Changes to a minibinder against Streptomyces MutT

The target was a Streptomyces protein annotated as DNA mismatch repair protein MutT, or possibly one domain of it.

Target sequence: MSRPRIRVAAYVIRRREGAELLVFDHVGMADAGTQVPAGGVEPDEELSRAVLREVAEETGLLTAGVVRPVAVDERPHPRTRQPRTTTFFLLRAPEDTPDAWVHRVRGDGEDAGLTFACRFEALPLRRPLADAQDAWLGNLEL

The site lay across several of the target's strands, including Ile6, the stretch from Val66 to Val72, Thr85 and Phe89. It also took in helical Leu47 and loop residues such as Arg3, Pro4, Val41, Asp44 and Glu74. The 74-residue binder met this surface with helix 2, helix 3 and the loop that follows.

Starting binder sequence: MAEEGERKLERAIREAREEGNDTFAEIVEFFRDRLRESSGGSERVYREILEILRRIFRYMSPEVKRIMRRVLGL

Computed backbone of the complex, before any changes:
């Protein structure tokens, strides 16, 4: 009955010796798995603005730029089965972005008050991401 | 026909790029490639693509909305 939740997800890439992907883990919740920034699009919000907002909220990174969308994913929520339409974007982070940091999510959202351990991880990944978030890395053409 | 659907997607891509809306063009290119990979681009796959585009439609610029209505019938 409910309409699909419209979401965005971010492949934030930093390039040094090779391509590295911004990922995070929930501090204190190891079974949540490793993830990329992602979240729902707000009313009257364009997709590219939403993905920048989610990166900022979940990681604190303000200096990444949107390059392009790379995929639209129709997989439902793995536990609740809520329909979702998620647009994955390629973003580029400055080379001088820190290798790792800890970020406390602010605001009133569902993640507010959680602590995320953020880091750049070399591609190709050694382990899959939660919620099949790594499904579209092949579309980056790095 | 699926060939007509592919042509409409290609037209939407061209018009989006001419207006400088590369984000929308890339989204439609993703779906145009999906339609091509469906072994003959069935009418069902094309209609599924339109339903997805319709769901994300309101989160796009006015120029994109006009292209979608005029070229894709959305």
């Amino acid at each position: 009955m409910s309409r699909p939740r419209i979401r965005v997800a971010a492949y934030v890439i930093r390039r040094r010796e090779g391509a590295e992907l911004l990922v995070f883990d929930h501090v204190g919740m190891a079974d949540a798995g490793t993830q990329v920034p992602a979240g729902g699009v707000e009313p009257d919000e364009e997709l590219s603005r939403a993905v920048l907002r989610e990166v900022a909220e979940e990681t604190g990174l303000l200096t990444a730029g949107v390059v392009r969308p790379v995929a639209v994913d129709e997989r439902p929520h793995p536990r609740t089965r809520q329909p979702r339409t998620t647009t994955f974007f390629l973003l580029r982070a400055p080379e001088d972005t820190p290798d790792a940091w800890v970020h406390r999510v602010r605001g009133d959202g569902e993640d507010a008050g959680l602590t995320f351990a953020c880091r750049f991880e070399a591609l190709p990944l050694r382990r899959p991401l939660a919620d099949a978030q790594d499904a579209w890395l092949g579309n980056l053409e790095l | 026909m699926a060939e007509e659907g592919e042509r409409k997607l290609e037209r939407a891509i061209r018009e989006a790029r001419e207006e400088g809306n590369d984000t929308f063009a890339e989204i439609v290119e993703f779906f145009r490639d999906r339609l091509r990979e469906s072994s003959g681009g069935s009418e069902r796959v094309y209609r599924e693509i339109l339903e997805i585009l319709r769901r994300i439609f309101r989160y796009m610029s006015p120029e994109v909305k006009r292209i979608m209505r005029r070229v894709l019938g959305l």

Nothing was tested at the bench, so all structures and effects on binding here are computed predictions. Each candidate was made from the baseline, meaning the best design up to that point, and compared with it.

Candidate 1. Judged against the baseline, Phe30 to His with Tyr59 to Trp conferred greatly diminished predicted binding. In helix 2, Phe30 had rested on the target's Ala71, Val72 and Trp136, while loop residue Tyr59 lay against the target's Ile6, Val41 and Leu47. The variant could not be placed reliably. Either a polar ring or a bulkier one may have disturbed these nonpolar patches.

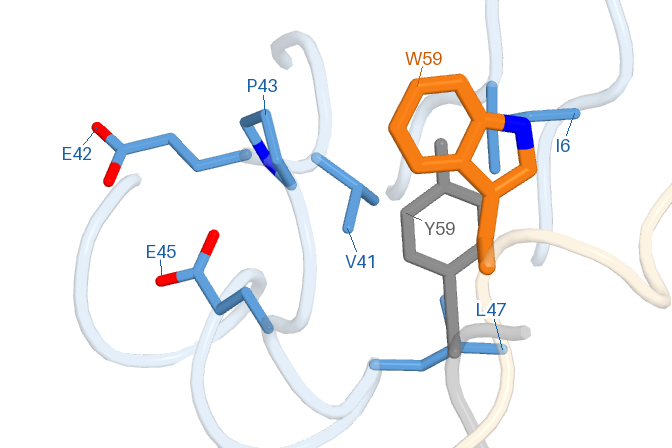
Tyr59 to Trp near target Ile6, Val41 and Leu47, with the old side chain gray, the new one orange and target residues blue. Each close-up shows one of several predicted models, with close polar atoms joined by dashes; the text follows the consensus of the predictions, so the two can differ.

Candidate 2. The predicted affinity conferred by Ile27 to Leu, Phe30 to Ile, Ile52 to Lys and Arg58 to Asn trailed the baseline's by a wide margin. Ile27 had touched the target's Pro69, and Ile52, in helix 3, its Glu74; Arg58 had no steady partner. Lysine might in principle pair with Glu74, but no dependable binding mode emerged, and no single change could be blamed.

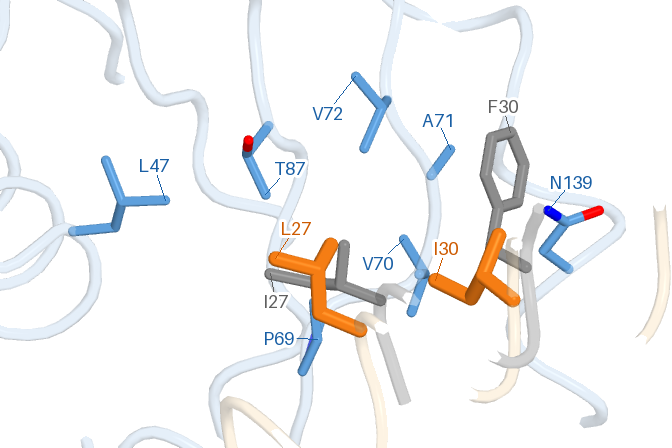
Phe30 to Ile and Ile27 to Leu beside the target's Pro69 to Val72.

Candidate 3. There was reason to expect that Thr23 to Ile, Phe30 to Ile, Arg32 to Leu and Met68 to Leu made binding weaker. In helix 2, position 23 kept the target's Pro69 but lost its Phe89. Ile30 covered target Pro69, Val70 and Ala71, giving up Val72 and Trp136. The binder's Arg34 gained a hydrogen bond to the target's Val72 backbone, while its Glu26 left target Arg68. Positions 32 and 68 stayed off the interface. The lost packing may have outweighed the gains.

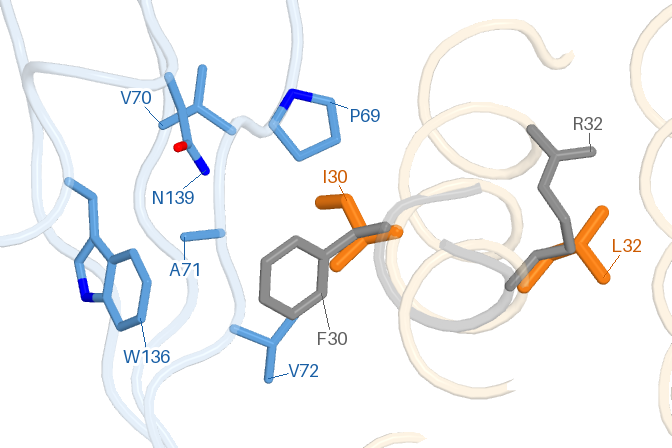
Phe30 to Ile and Arg32 to Leu, with target Pro69 to Val72 and Trp136.

Candidate 4. Where Arg55 to Tyr was made, predicted affinity fell steeply. From helix 3, the arginine had lain against the target's Pro4, formed a salt bridge with its Glu74 and hydrogen-bonded to its Thr85. The variant had no trustworthy placement. Tyrosine carries no positive charge, so this baseline probably depended on those polar links.

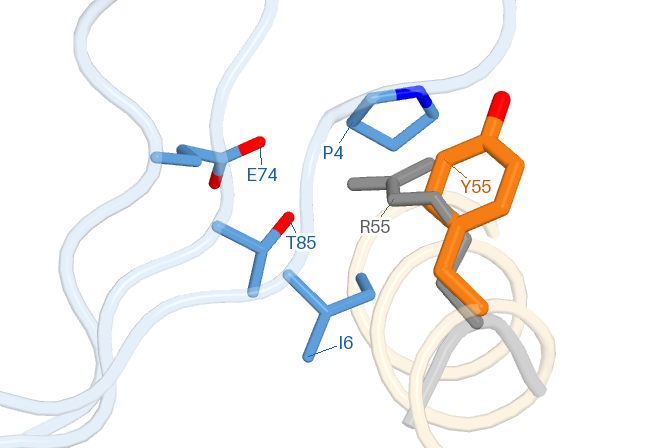
Arg55 to Tyr among target Pro4, Ile6, Glu74 and Thr85.

Candidate 5. Relative to the baseline, Glu26 to Asp, Ile27 to Val, Phe30 to Met and Tyr59 to Lys conferred diminished predicted binding. Glu26 had leaned on the target's Arg68 and Pro69, and Ile27 on that same proline. Shortening both, removing the ring at 30 and putting a charge by the target's nonpolar Ile6, Val41 and Leu47 could each have cost packing. The new arrangement was too uncertain to say which did.

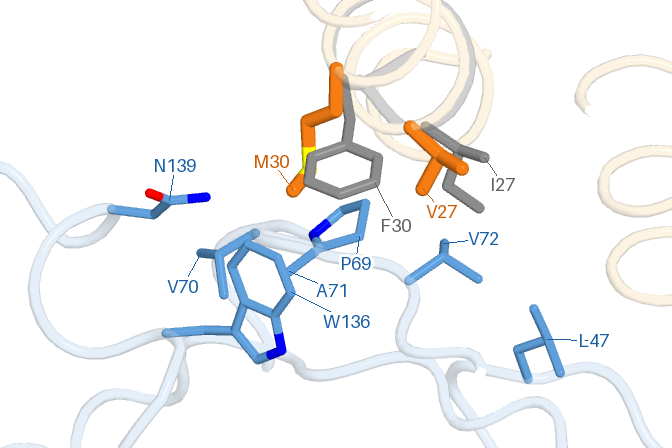
Phe30 to Met and Ile27 to Val near target Pro69 to Val72, with the variant laid onto the earlier design's pose.

Candidate 6. The predicted affinity conferred by Ile56 to Leu exceeded that of the baseline. This helix 3 position touched the target's Ile6 before and after, so the contacts did not explain the gain. Leucine branches farther from the backbone and generally suits a helix better, which may have helped. Leu56 was carried forward.

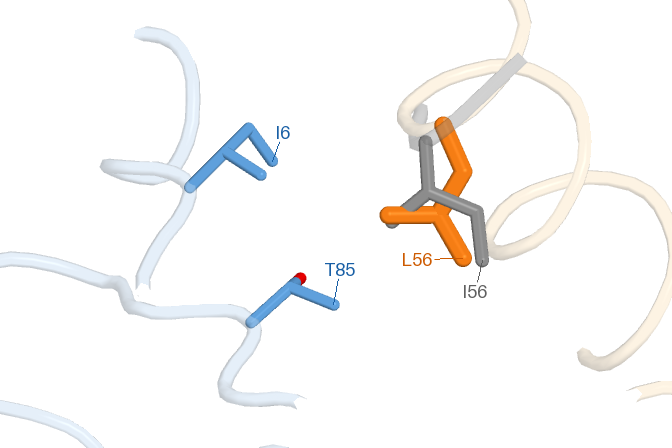
Ile56 to Leu beside target Ile6 and Thr85.

Candidate 7. Thr23 to Ile, Phe30 to Val, Arg58 to Trp and Tyr59 to Ile were expected to make binding much weaker. In this baseline, Thr23 touched the target's Pro69, and loop residue Arg58 formed a salt bridge with target Asp44, though close to the like charge of target Arg3. The changes removed that positive charge and the rings at 30 and 59. With no credible complex, their effects could not be separated.

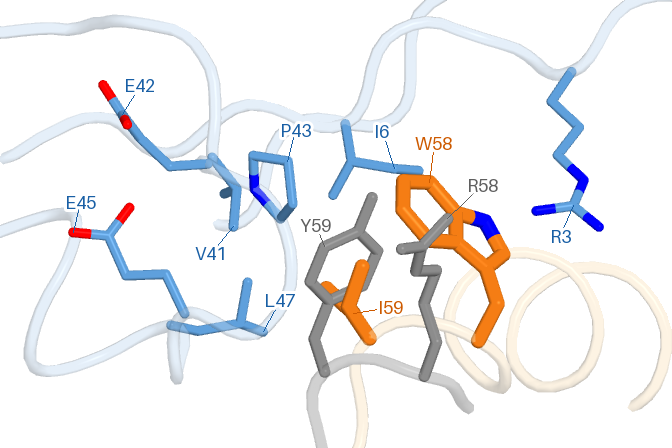
Tyr59 to Ile and Arg58 to Trp near target Arg3, Ile6, Val41 and Leu47.

Candidate 8. With Phe30 to His, the binder's modelled affinity dropped sharply. Phenylalanine's contacts with the target's Ala71, Val72 and Trp136 gave way to an unsettled placement. A polar ring appeared to suit this nonpolar patch poorly, which could have been enough to account for candidate 1.

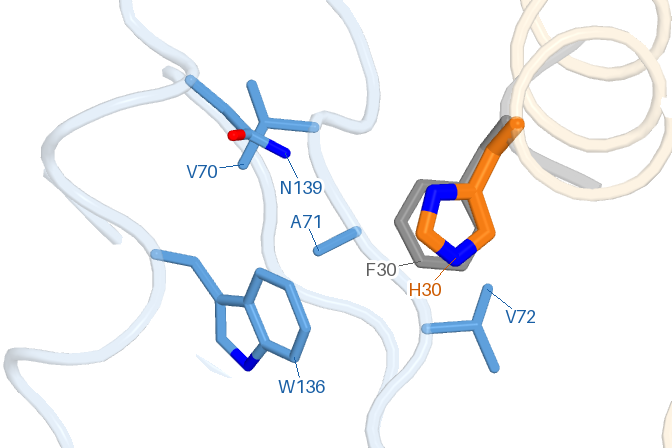
Phe30 to His facing target Val70, Ala71, Val72 and Trp136.

Candidate 9. Judged against the baseline, Thr23 to Ile with Tyr59 to His conferred improved predicted binding. Ile23 stayed on the target's Pro69. His59 kept tyrosine's contacts with target Ile6, Val41 and Leu47 and added a hydrogen bond to the backbone of target Glu45, while the binder's Arg58 came against target Pro43. A ring that both packs and hydrogen-bonds plausibly suited this edge of the patch, although neither change was tried alone. Both were kept.

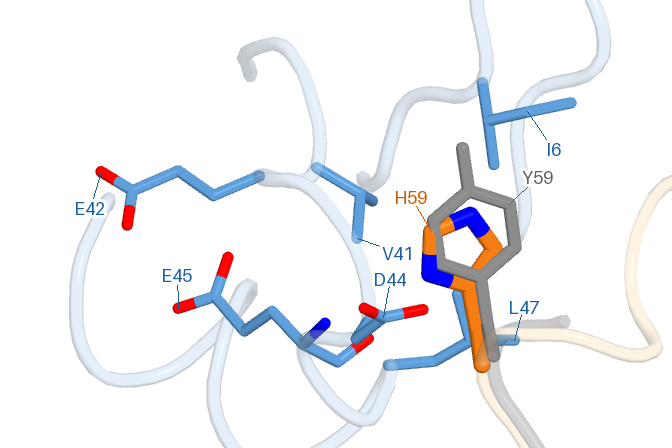
Tyr59 to His with target Ile6, Val41, Glu45 and Leu47.

Candidate 10. The computed affinity conferred by Ser39 to Gly and Ile52 to Thr fell far short of the baseline's. Ser39 sat in a loop with no steady target contact, whereas Ile52 had lain against the target's Glu74. The variant could not be positioned with confidence. Smaller, more polar threonine may have given up useful packing, or glycine may have loosened the loop.

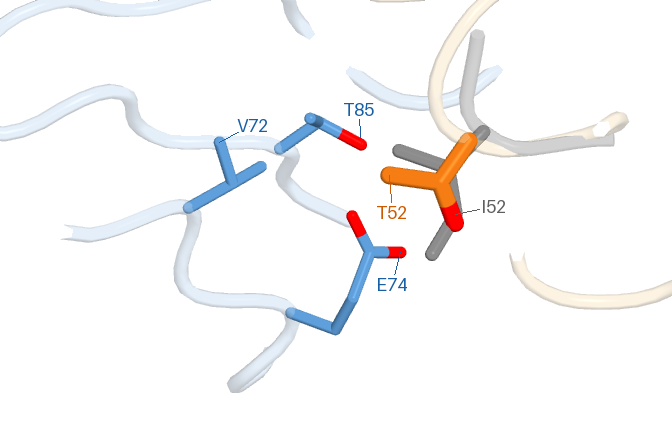
Ile52 to Thr near target Val72, Glu74 and Thr85, with the variant laid onto the earlier design's pose.

Candidate 11. There was reason to expect that Val64 to Ala made binding stronger. Neither side chain at this helix 4 position had a steady target contact, but the binder's His59 gained a backbone-to-backbone hydrogen bond with the target's Leu47. The smaller, helix-favoring alanine may have let the nearby loop settle against the target. Ala64 joined the baseline.

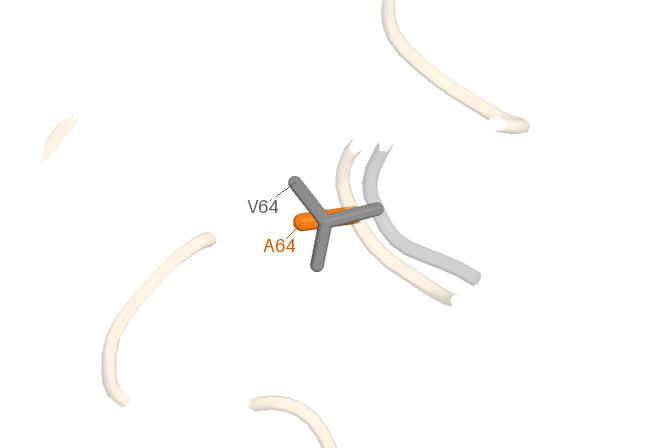
Val64 to Ala, with no target residue close enough to be drawn.

Candidate 12. Where Ile23 to Leu, Ile52 to Met, Leu56 to Ile and Pro62 to Leu were made, predicted affinity fell a long way. The binder sat differently on the target. Position 23 moved from target Pro69 to Leu47 and Thr85, position 52 from target Glu74 to Arg68, and position 56 from target Ile6 and Thr85 to the Pro69 to Val72 stretch. Position 62, in helix 4, lost a faint contact with target Glu46. The new contacts apparently did not make up for the old arrangement.

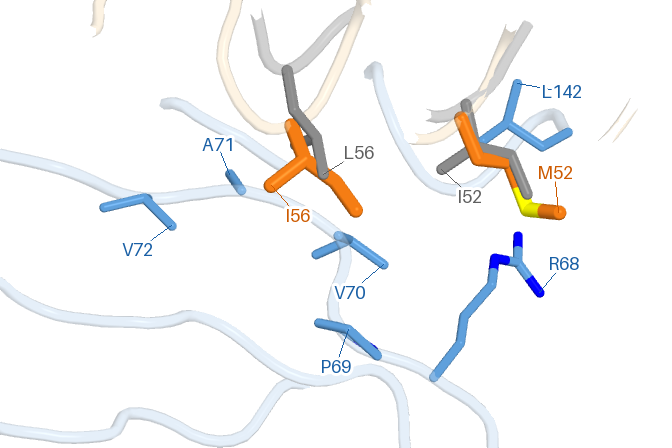
Leu56 to Ile and Ile52 to Met near target Arg68 to Val72, with the old binder laid onto the new pose.

Candidate 13. Compared with the baseline, Phe30 to Ile with Arg55 to Tyr conferred greatly diminished predicted binding. This variant also bound in another orientation. Ile30 had no steady partner, and Tyr55 lay on the target's Arg68 and Pro69, without arginine's links to target Glu74 and Thr85. Changing an anchor on each helix may have left too little to hold the original placement.

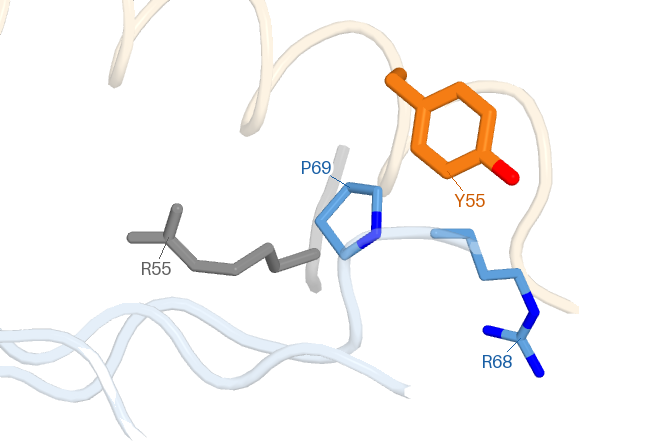
Arg55 to Tyr by target Arg68 and Pro69, with the old binder laid onto the new pose.

Candidate 14. The modelled affinity conferred by Ile23 to Thr, Phe30 to Leu, Arg34 to Leu and Arg55 to Val trailed the baseline's badly. Arg34, in helix 2, had only grazed the target's Val72, but Arg55 had paired with its Glu74. No reliable complex resulted. Losing both positive charges while shrinking positions 23 and 30 may have weakened polar and nonpolar contacts together.

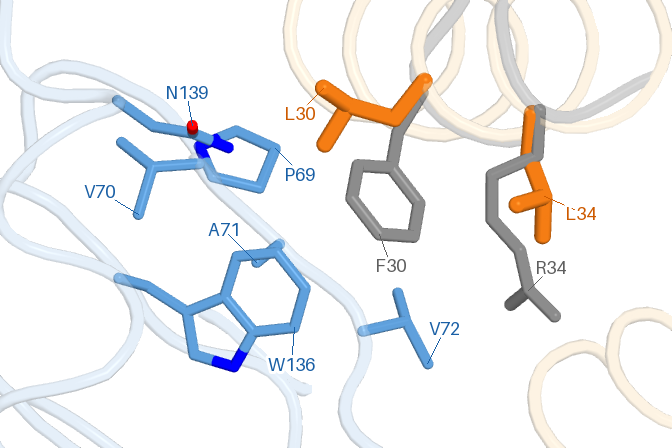
Phe30 to Leu and Arg34 to Leu near target Pro69 to Val72 and Trp136, with the variant laid onto the earlier design's pose.

Candidate 15. Glu26 to Asn was expected to make binding neither appreciably stronger nor weaker. The shorter, neutral side chain kept the target's Pro69 and lost its Arg68, suggesting that the arginine contact contributed little. Glu26 was retained.

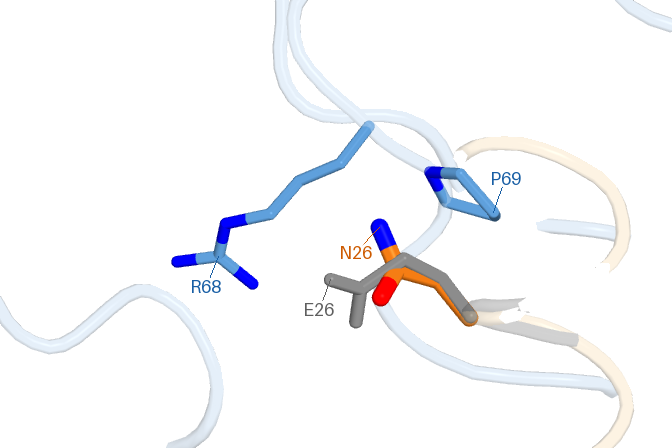
Glu26 to Asn beside target Arg68 and Pro69.

Candidate 16. Where Arg69 to Lys was made, the binder's predicted affinity was essentially preserved. This helix 4 position kept its positive charge and had no steady target contact in either form. The baseline stood.

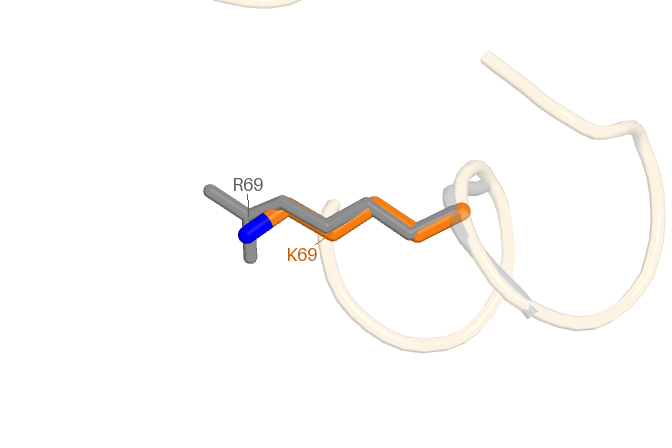
Arg69 to Lys in the binder, with no target residue near enough to appear.

Candidate 17. Judged against the baseline, Asn21 to Glu, Phe30 to Ile, Arg55 to Tyr and Arg58 to Pro conferred improved predicted binding. Ile30 lay along the target's Pro69, Val70 and Ala71, and Tyr55 against its Arg3 and Pro4. The binder's Arg34 took over the salt bridge with target Glu74 and hydrogen-bonded to the target's Val72 backbone, while binder Ile23 reached target Phe89. Pro58 only brushed target Asp44, giving up arginine's salt bridge there, and loop position 21 stayed off the interface.

Candidate 13 had carried Ile30 and Tyr55 on the same baseline, so the difference lay in Glu21, Pro58 or both. Proline may have stiffened its loop, and Arg34 probably compensated for the missing Arg55. All four changes were carried forward.

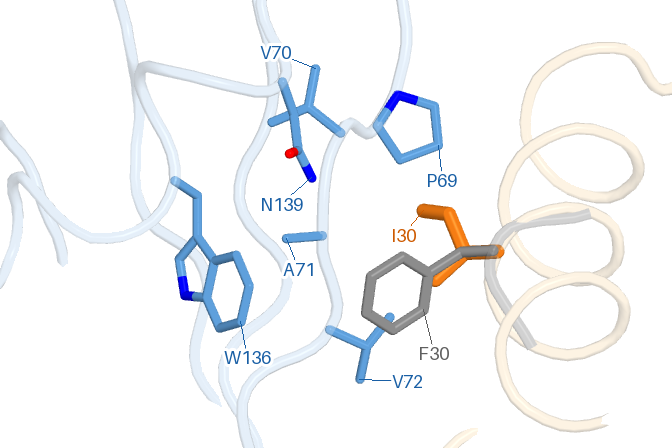
Phe30 to Ile with target Pro69 to Val72 and Trp136.

Candidate 18. The predicted affinity conferred by Ser39 to Gly about equalled that of the baseline, and Ser39 was retained. Neither residue engaged the target steadily. This pointed to Ile52 to Thr as the likelier cause of the loss in candidate 10, although the baseline had since changed.

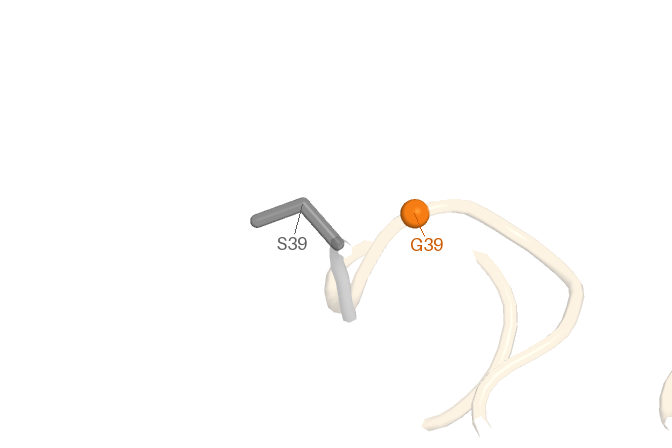
Ser39 to Gly, with no target residue within drawing range.

Candidate 19. There was reason to expect that Ile23 to Phe, Ile27 to Val, Phe31 to Ile and Glu51 to Ala made binding much weaker. Phe23 kept the target's Pro69 but lost its Phe89, and position 51, in helix 3, lost a glancing contact with target Met1. Val27 still touched target Pro69 and Ile31 target Val72, which the binder's Ile30 now also reached. Such modest shifts did not explain so large a loss, though smaller side chains at 27 and 31 may have loosened the packing of helix 2.

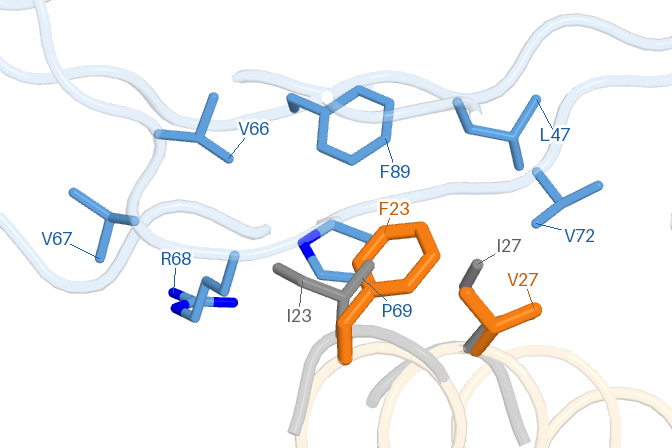
Ile23 to Phe and Ile27 to Val near target Pro69, Val72 and Phe89.

The best design overall was candidate 17, with a confidently modelled interface and far stronger predicted binding than the starting binder. It carried Glu21, Ile23, Ile30, Tyr55, Leu56, Pro58, His59 and Ala64.

Final binder sequence: MAEEGERKLERAIREAREEGEDIFAEIVEIFRDRLRESSGGSERVYREILEILRYLFPHMSPEAKRIMRRVLGL

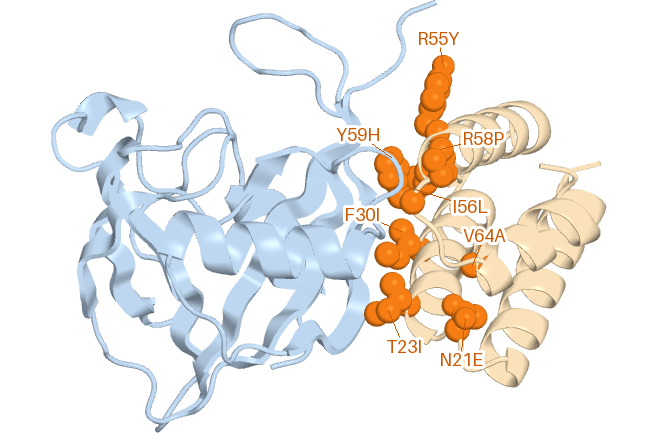
The whole final complex, with the target pale blue, the binder pale orange and the side chains that differ from the start as orange spheres.

For this target, the predictions favored nonpolar side chains on binder helix 2, with Ile23, Ile27, Ile30 and Phe31 covering the target's Pro69 to Val72 and Phe89. Position 26 accepted either glutamate or asparagine. At the other patch they favored binder Leu56 on target Ile6, and binder His59 against target Ile6, Val41 and Leu47, with hydrogen bonds to the nearby backbone. Every baseline kept Ile52 against the target's Glu74 and an arginine paired with it, first from position 55 and later from 34. Away from the interface, alanine was preferred to valine at binder position 64.

The predictions argued against histidine at binder position 30, against removing Arg55 without another partner for target Glu74, and, less certainly, against threonine at 52 or shrinking positions 27 and 31 together. Ile30 and Tyr55 were favored only in a design that also held Glu21 and Pro58, so they are best treated as a set.